Student: The target is 6,7-dimethyl-8-ribityllumazine synthase from the Patescibacteria group: MDHNTYLKLDGRGMRIAVVRARFNEEITKGLLDGALEVLRDAGIFDIEIVEVPGSFEIPIAAETLARRGGLDAVVCLGAVIKGATPHFHYISSSCSRGLTDVAVRHGLPISFGVITAENSTQARERSGSGEMNRGREAAAAALEMAAKVREIRGT

The starting design is a 64-residue minibinder: SAKDEFQGELKILYKELKEKKKKGMDPEKAKIFDETIDYVSPNMRSLTEKEMREFIKILKELLQ

Folding the sequences together gives this model.
């Protein structure tokens, strides 16, 4: 996705939640900073932030938020780093599948800002300042899909 | 609504303060800016109209 696409969206009135894993705190804080910048640039300041221990716990938080209702999208942020995270590939695929299930079940855009990195250097590159931040990409995707869902529903 | 107006004002002030921060903002003012925005986002639903007006006033003073 073009990083500038979200600059044309007016996000006022949208309600967004962000689910952030604490595991790999430095990395996920960088993802959060990037995501919040995108959302705020679009005029969204009604942002609920939910912290969970690790990426494995993200889907249940997202499901809980979805069941509660009143959200236009959920941005999910986490980091799974090879060597630092046991069962690296299993956690990554389980999280992704769980979130897809929640999104389809509830008709709620849920974006995947969970980094799956080979090492800490790659993770930092994808969670730092600038255009490479995966949290920025996840927030932009969430905004675009929130707008698309409203368009399809005719709201 | 009061929240829609608040968020509209926030969008304007946020962009202006972000630019001021890039150009070299007083560190104490920059800290107040960051802390104010970080407080508002997770607490938006519980803010009263009075609190919303107070936060807008704080942010406007940082531009001066």
């Amino acid at each position: 996705m073009d990083h500038n696409t979200y600059l044309k969206l007016d996000g006022r009135g949208m309600r967004i939640a962000v689910v952030r894993a604490r595991f790999n705190e430095e990395i996920t804080k960088g993802l959060l900073d990037g995501a919040l910048e995108v959302l705020r640039d679009a005029g969204i300041f009604d942002i609920e932030i939910v912290e969970v221990p690790g990426s494995f716990e993200i889907p249940i938080a997202a499901e809980t938020l979805a069941r509660r209702g009143g959200l236009d999208a959920v941005v999910c942020l986490g980091a799974v780093i090879k060597g630092a995270t046991p069962h690296f590939h299993y956690i990554s695929s389980s999280c992704s599948r769980g979130l897809t299930d929640v999104a389809v079940r509830h008709g709620l855009p849920i974006s995947f800002g969970v980094i799956t990195a080979e090492n800490s250097t790659q993770a930092r590159e994808r969670s730092g300042s600038g255009e490479m931040n995966r949290g920025r990409e996840a927030a932009a995707a969430a905004l675009e899909m929130a707008a698309k869902v409203r368009e399809i529903r005719g709201t | 609504s009061a929240k829609d107006e608040f968020q509209g004002e926030l969008k304007i002030l946020y962009k202006e303060l972000k630019e001021k921060k890039k150009k070299g903002m007083d560190p104490e003012k920059a800290k107040i800016f960051d802390e104010t925005i970080d407080y508002v986002s997770p607490n938006m639903r519980s803010l009263t109209e009075k609190e919303m007006r107070e936060f807008i006033k704080i942010l406007k003073e940082l531009l001066q």

Where is the site?

Tutor: It comprises the target's helical residues D33, L36, E37, R40 and D41, strand residue I49, and loop residues R12, G43, F45, D46 and I47. None of these binders has been made or tested; all structures and outcomes are computed.

Student: The starting design is our baseline, and it has no reliable pose, so no contacts can be assigned. Does Y14W, in binder helix 1, diminish binding?

Tutor: Yes, predicted binding is diminished. The pose remains uncertain, so contacts cannot explain why.

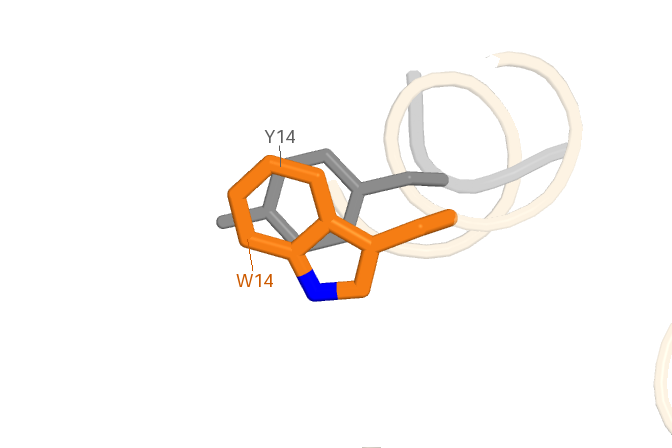
Y14W, with the old binder overlaid on the new pose and no target residue nearby; close-ups show old side chains gray, new ones orange and target residues blue. Throughout, dashed lines are the polar contacts of just the one model drawn; the description keeps to bonds found in a majority of the models.

Student: I need something at least as good as the baseline. Does V40T/P42D, in helix 2, clear that bar?

Tutor: No, it is predicted to fall short, again without a dependable pose.

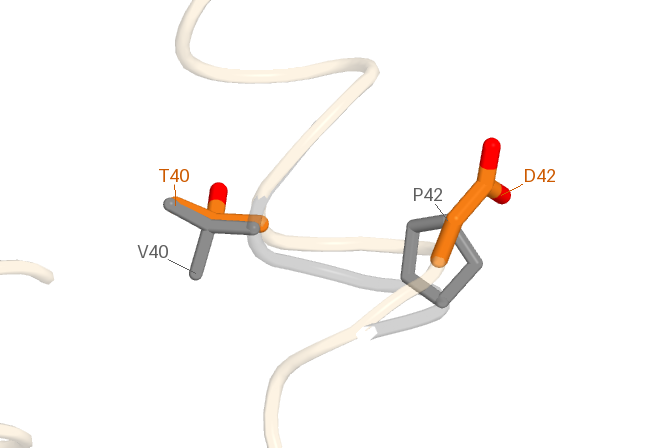
V40T/P42D, with the old binder overlaid on the new pose and no target residue nearby.

Student: Is I37F, also in helix 2, worth synthesizing for tighter binding?

Tutor: No, it is expected to bind worse, and its placement is still unresolved.

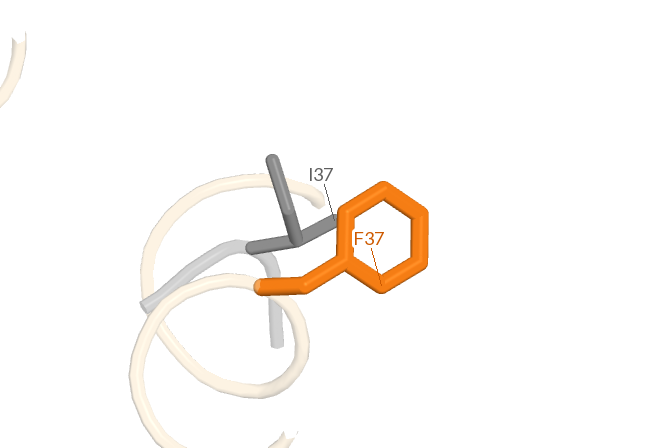
I37F, with the old binder overlaid on the new pose and no target residue nearby.

Student: Should I expect P42F, in the same helix, to boost binding?

Tutor: Yes, a large boost is predicted, making this the baseline. The binder now docks with its F42 against target L36 and I49. The ring probably anchors it on this hydrophobic patch. Removing proline may also steady the helix, though that did not suffice in V40T/P42D.

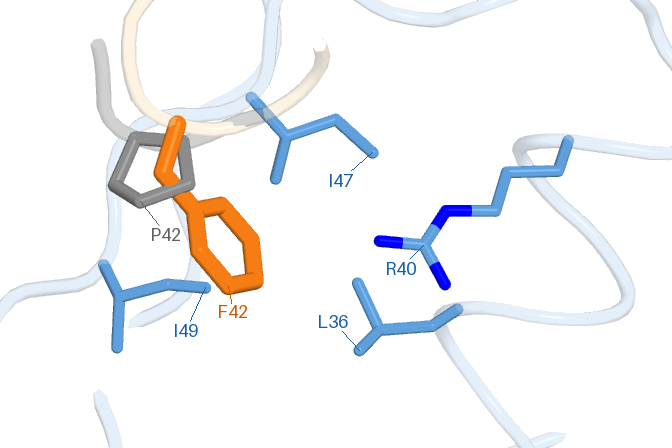
P42F with target L36, R40, I47 and I49.

Student: M44 in helix 2 rests against target F45 and D46. Would swapping the baseline for M44F improve our hit?

Tutor: No, it is a lateral move in the predictions, so we keep methionine. Phenylalanine touches the same residues, apparently adding little, while binder K18 loses its packing with target E37.

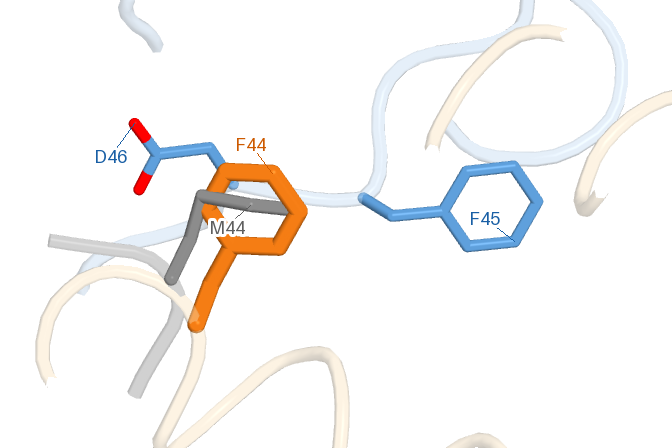
M44F with target F45 and D46.

Student: Binder Y14 now lies against target R40, D41 and F45. Is binding better after Y14R, or not?

Tutor: It is predicted to be far worse, and the pose becomes unreliable. Flexible, charged arginine probably cannot replace an aromatic face here.

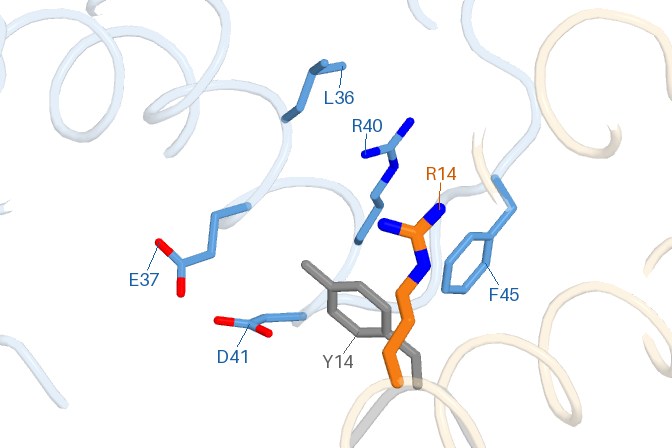
Y14R overlaid on the earlier pose, with target L36, E37, R40, D41 and F45.

Student: K18 in helix 1 forms salt bridges with target E37 and D41. Does K18A diminish binding?

Tutor: Yes, modelled binding is diminished. Alanine makes no lasting contact, and the lost charge pairing is the likely cost.

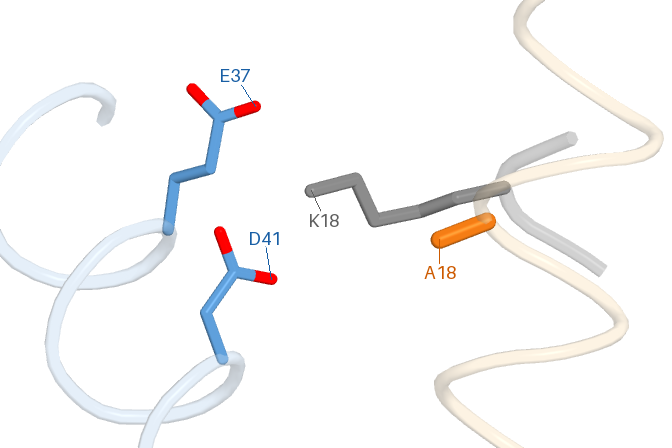
K18A with target E37 and D41.

Student: K11 in helix 1 touches target A42 and G43. Does K11E at least match the baseline?

Tutor: Yes, it surpasses it in the predictions and is carried forward. Glutamate lies against target G43 and F45 and forms a salt bridge with target R12. That pairing plausibly outweighs having binder K15 near the same positive arginine.

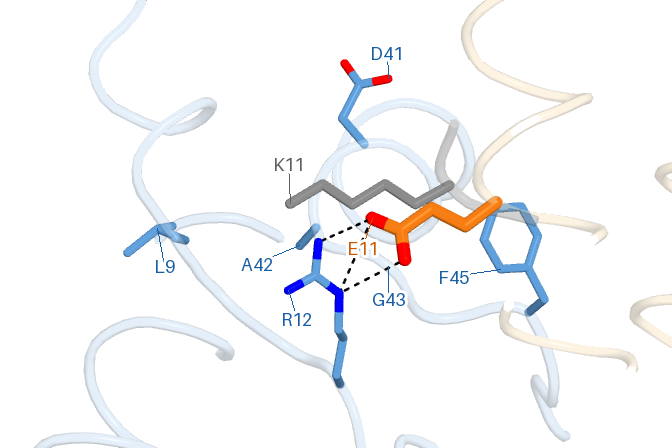
K11E with target R12, A42, G43 and F45.

Student: Binder Y14 now contacts target R40 and F45 and hydrogen-bonds to D41. Is Y14W worth synthesizing on this baseline?

Tutor: Yes, tighter binding is predicted, so we keep it. Tryptophan preserves those contacts and reaches target E37, while binder I37 gains a backbone hydrogen bond to target R40. The same change hurt the starting design, which suggests the larger ring helps only once the binder is anchored.

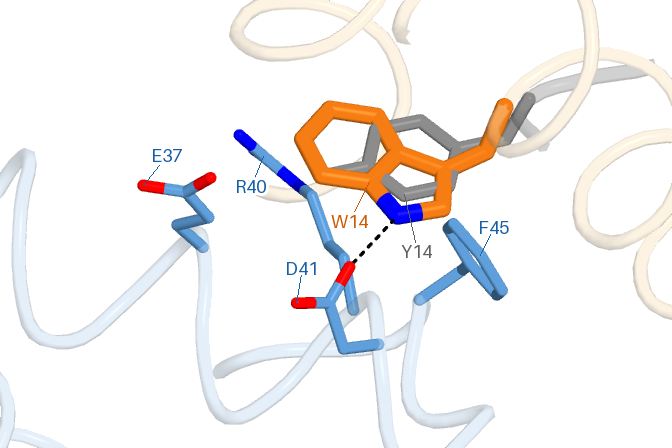
Y14W with target E37, R40, D41 and F45.

Student: L10 in helix 1 sits against target F45. Should I expect a boost from L10F?

Tutor: No, expect a steep decline. The ring still meets target F45, but binder W14 loses its contact with target E37 and its hydrogen bond to D41, and binder K3 loses its salt bridge to target D46. The extra bulk may shift the helix.

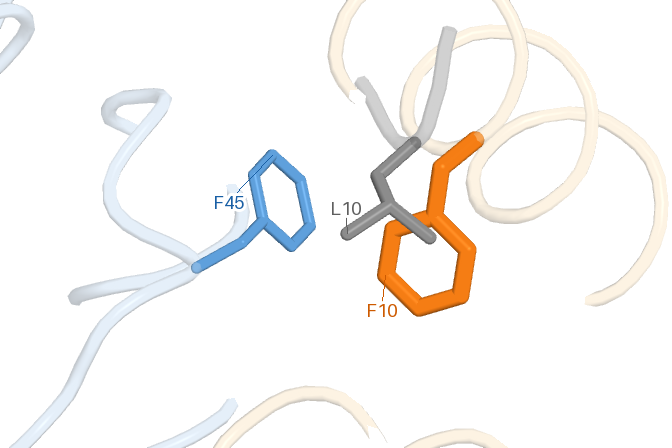
L10F with target F45.

Student: Binder I37 contacts target R40 and F45, and binder F42 covers target L36 and I49. Would switching to I37V/F42I improve our hit?

Tutor: No, it is a large predicted setback. Valine retains only packing against target R40, and isoleucine just grazes target I47. Both smaller side chains may leave gaps, but their effects cannot be separated.

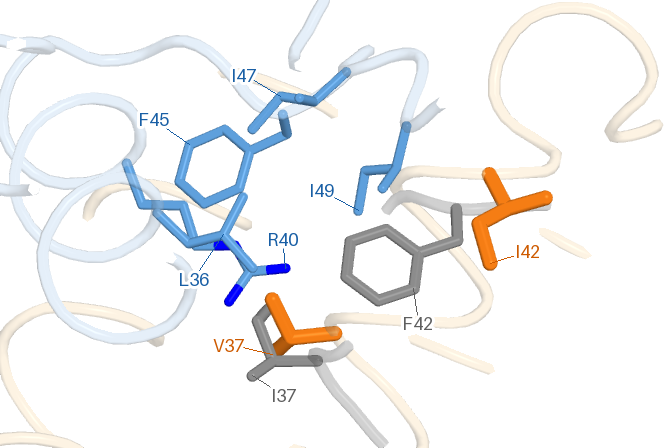
I37V/F42I with target L36, R40, F45, I47 and I49.

Student: Back to binder L10, beside target F45: is binding better after L10N?

Tutor: No, computed binding is far worse, with no trustworthy pose. Together with L10F, this suggests the position needs both hydrophobic character and roughly leucine's size.

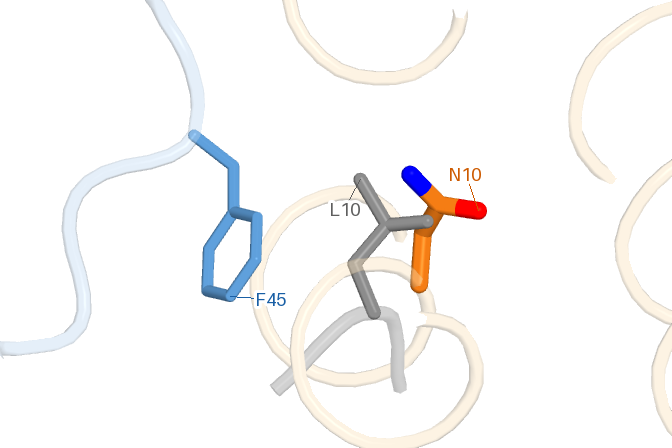
L10N overlaid on the earlier pose, with target F45.

Student: F42L replaces the ring lying on target L36 and I49. Is binding diminished?

Tutor: Yes, sharply, in the predictions. Leucine only brushes target I49, and binder I37 and S41 lose backbone hydrogen bonds. Hydrophobicity alone seems insufficient without the ring's reach.

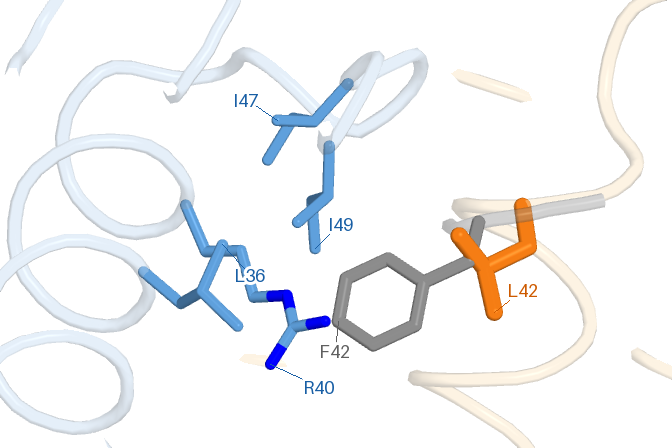
F42L with target L36, R40, I47 and I49.

Student: Binder E11 pairs with target R12 and touches F45. Is E11Y at least as good as the baseline?

Tutor: No, predicted binding falls short. Tyrosine contacts target D41, G43 and F45 and hydrogen-bonds to the D41 backbone. These apparently cannot repay the lost salt bridge and the loss of binder I37's hydrogen bond.

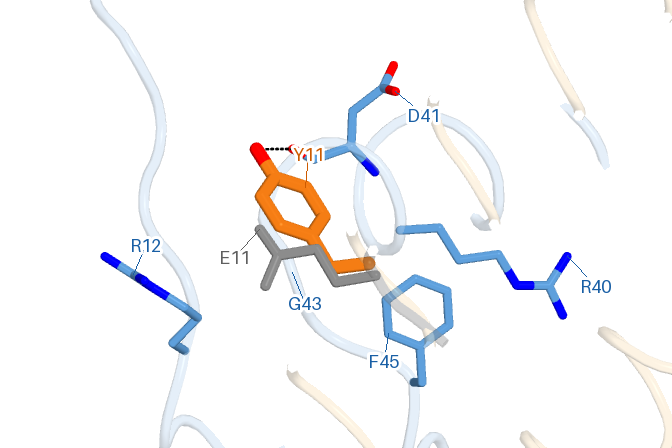
E11Y with target R12, R40, D41, G43 and F45.

Student: D38 in helix 2 forms a salt bridge with target R40 but sits near the target's negative D33. Is D38K worth synthesizing?

Tutor: No, it is expected to bind far worse, and no clear pose emerges. Reversing the charge probably turns attraction to target R40 into repulsion, outweighing any relief near D33.

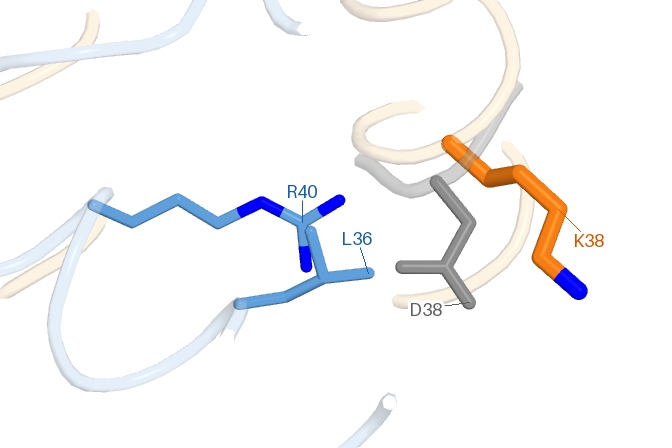
D38K with target L36 and R40.

Student: Should I expect a boost from F42Q, at the position facing target L36 and I49?

Tutor: No, expect a large decline. Glutamine scarcely reaches target I47 and I49, and binder K3 and I37 lose contacts too. A polar amide seems a poor partner for this hydrophobic patch.

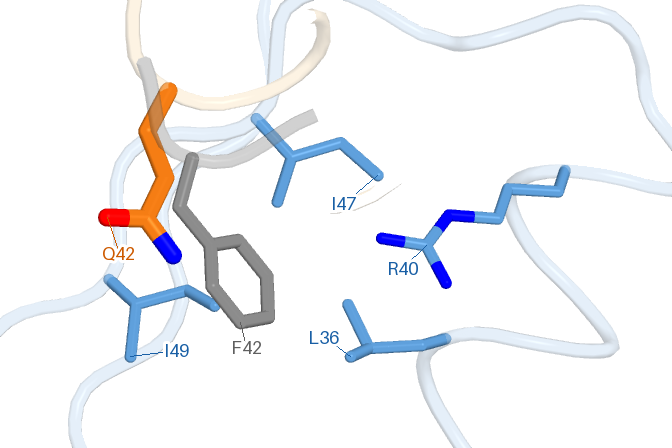
F42Q with target L36, R40, I47 and I49.

Student: S41 in helix 2 hydrogen-bonds to target R40 and the backbone of target F45, and its own backbone bonds to that of target I47. Would moving to S41F improve our hit?

Tutor: No, a major setback is predicted, with no settled pose. Phenylalanine lacks the hydroxyl and is probably too bulky where the backbones come so close.

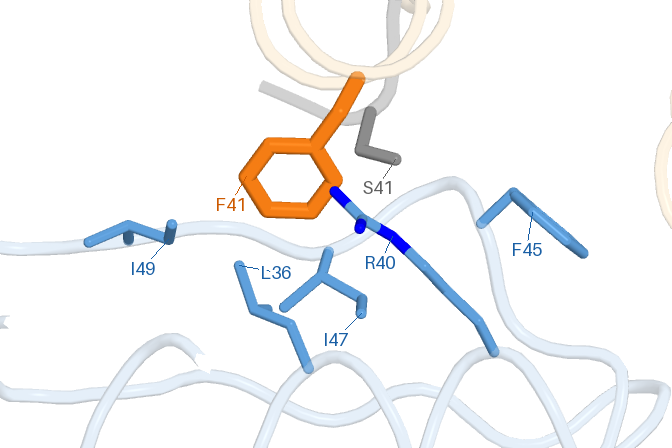
S41F with target L36, R40, F45, I47 and I49.

Student: K20 in helix 1 has no persistent target contact. R45 in helix 2 forms salt bridges with target D46 and E48, but lies near target R15. Is binding better after K20A/R45H, or not?

Tutor: Predicted binding is better, and this becomes the baseline. Neither new residue holds a target contact, but binder S41 and F42 gain packing against target I47, while binder K18 loses some against target E37. Less repulsion from target R15 may let helix 2 settle closer, though neither change can be credited alone.

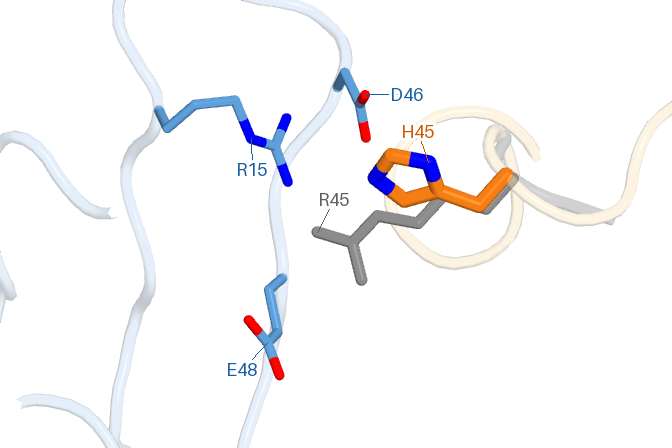
R45H with target R15, D46 and E48.

Student: K3 in helix 1 forms a salt bridge with target D46. Does K3L diminish binding?

Tutor: No, modelled binding is about the same, and the baseline stays. Leucine makes no stable contact, so that bridge probably contributes little.

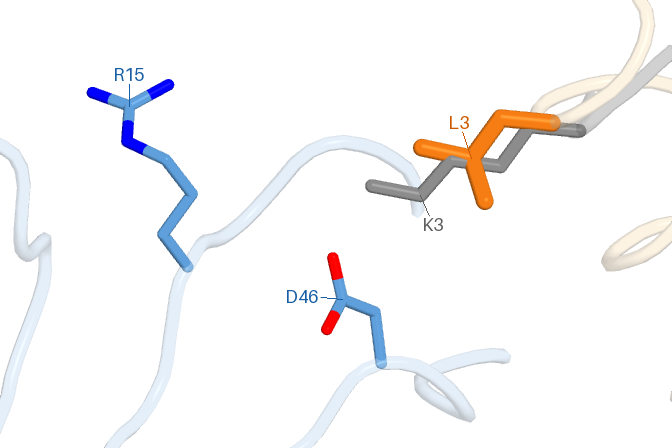
K3L with target R15 and D46.

Student: Which design is best overall?

Tutor: The one carrying K11E/Y14W/K20A/P42F/R45H. It has a confidently modelled interface and is predicted to bind far better than the start: SAKDEFQGELEILWKELKEAKKKGMDPEKAKIFDETIDYVSFNMHSLTEKEMREFIKILKELLQ

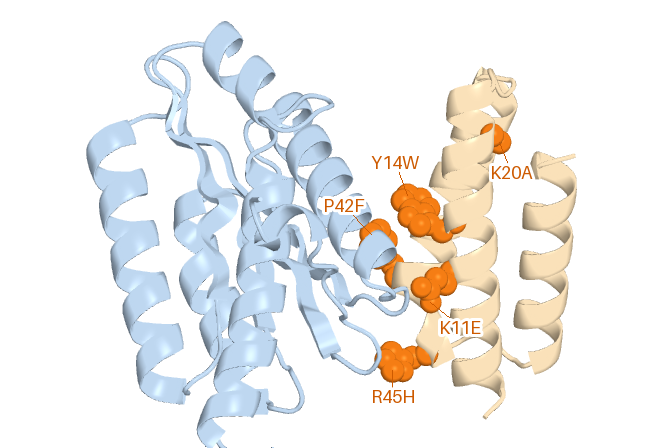
The final complex, with the target pale blue, the binder pale orange and side chains that differ from the start as orange spheres.

Student: What does this target want from a binder?

Tutor: The predictions favor two aromatic anchors: binder F42 on target L36, I47 and I49, and, once that is in place, binder W14 across target E37, R40 and F45. They also favor medium-sized hydrophobic side chains, binder L10 and I37, around target F45, and a small hydrogen-bonding residue, binder S41, where the backbones meet.

Around this core they favor complementary charges: binder E11 for target R12, binder K18 for target E37 and D41, and binder D38 for target R40. Salt bridges to target D46 look dispensable. They argue against losing either aromatic ring, adding bulk at binder positions 10 or 41, making position 10 polar, or giving up the charges at positions 11, 18 and 38.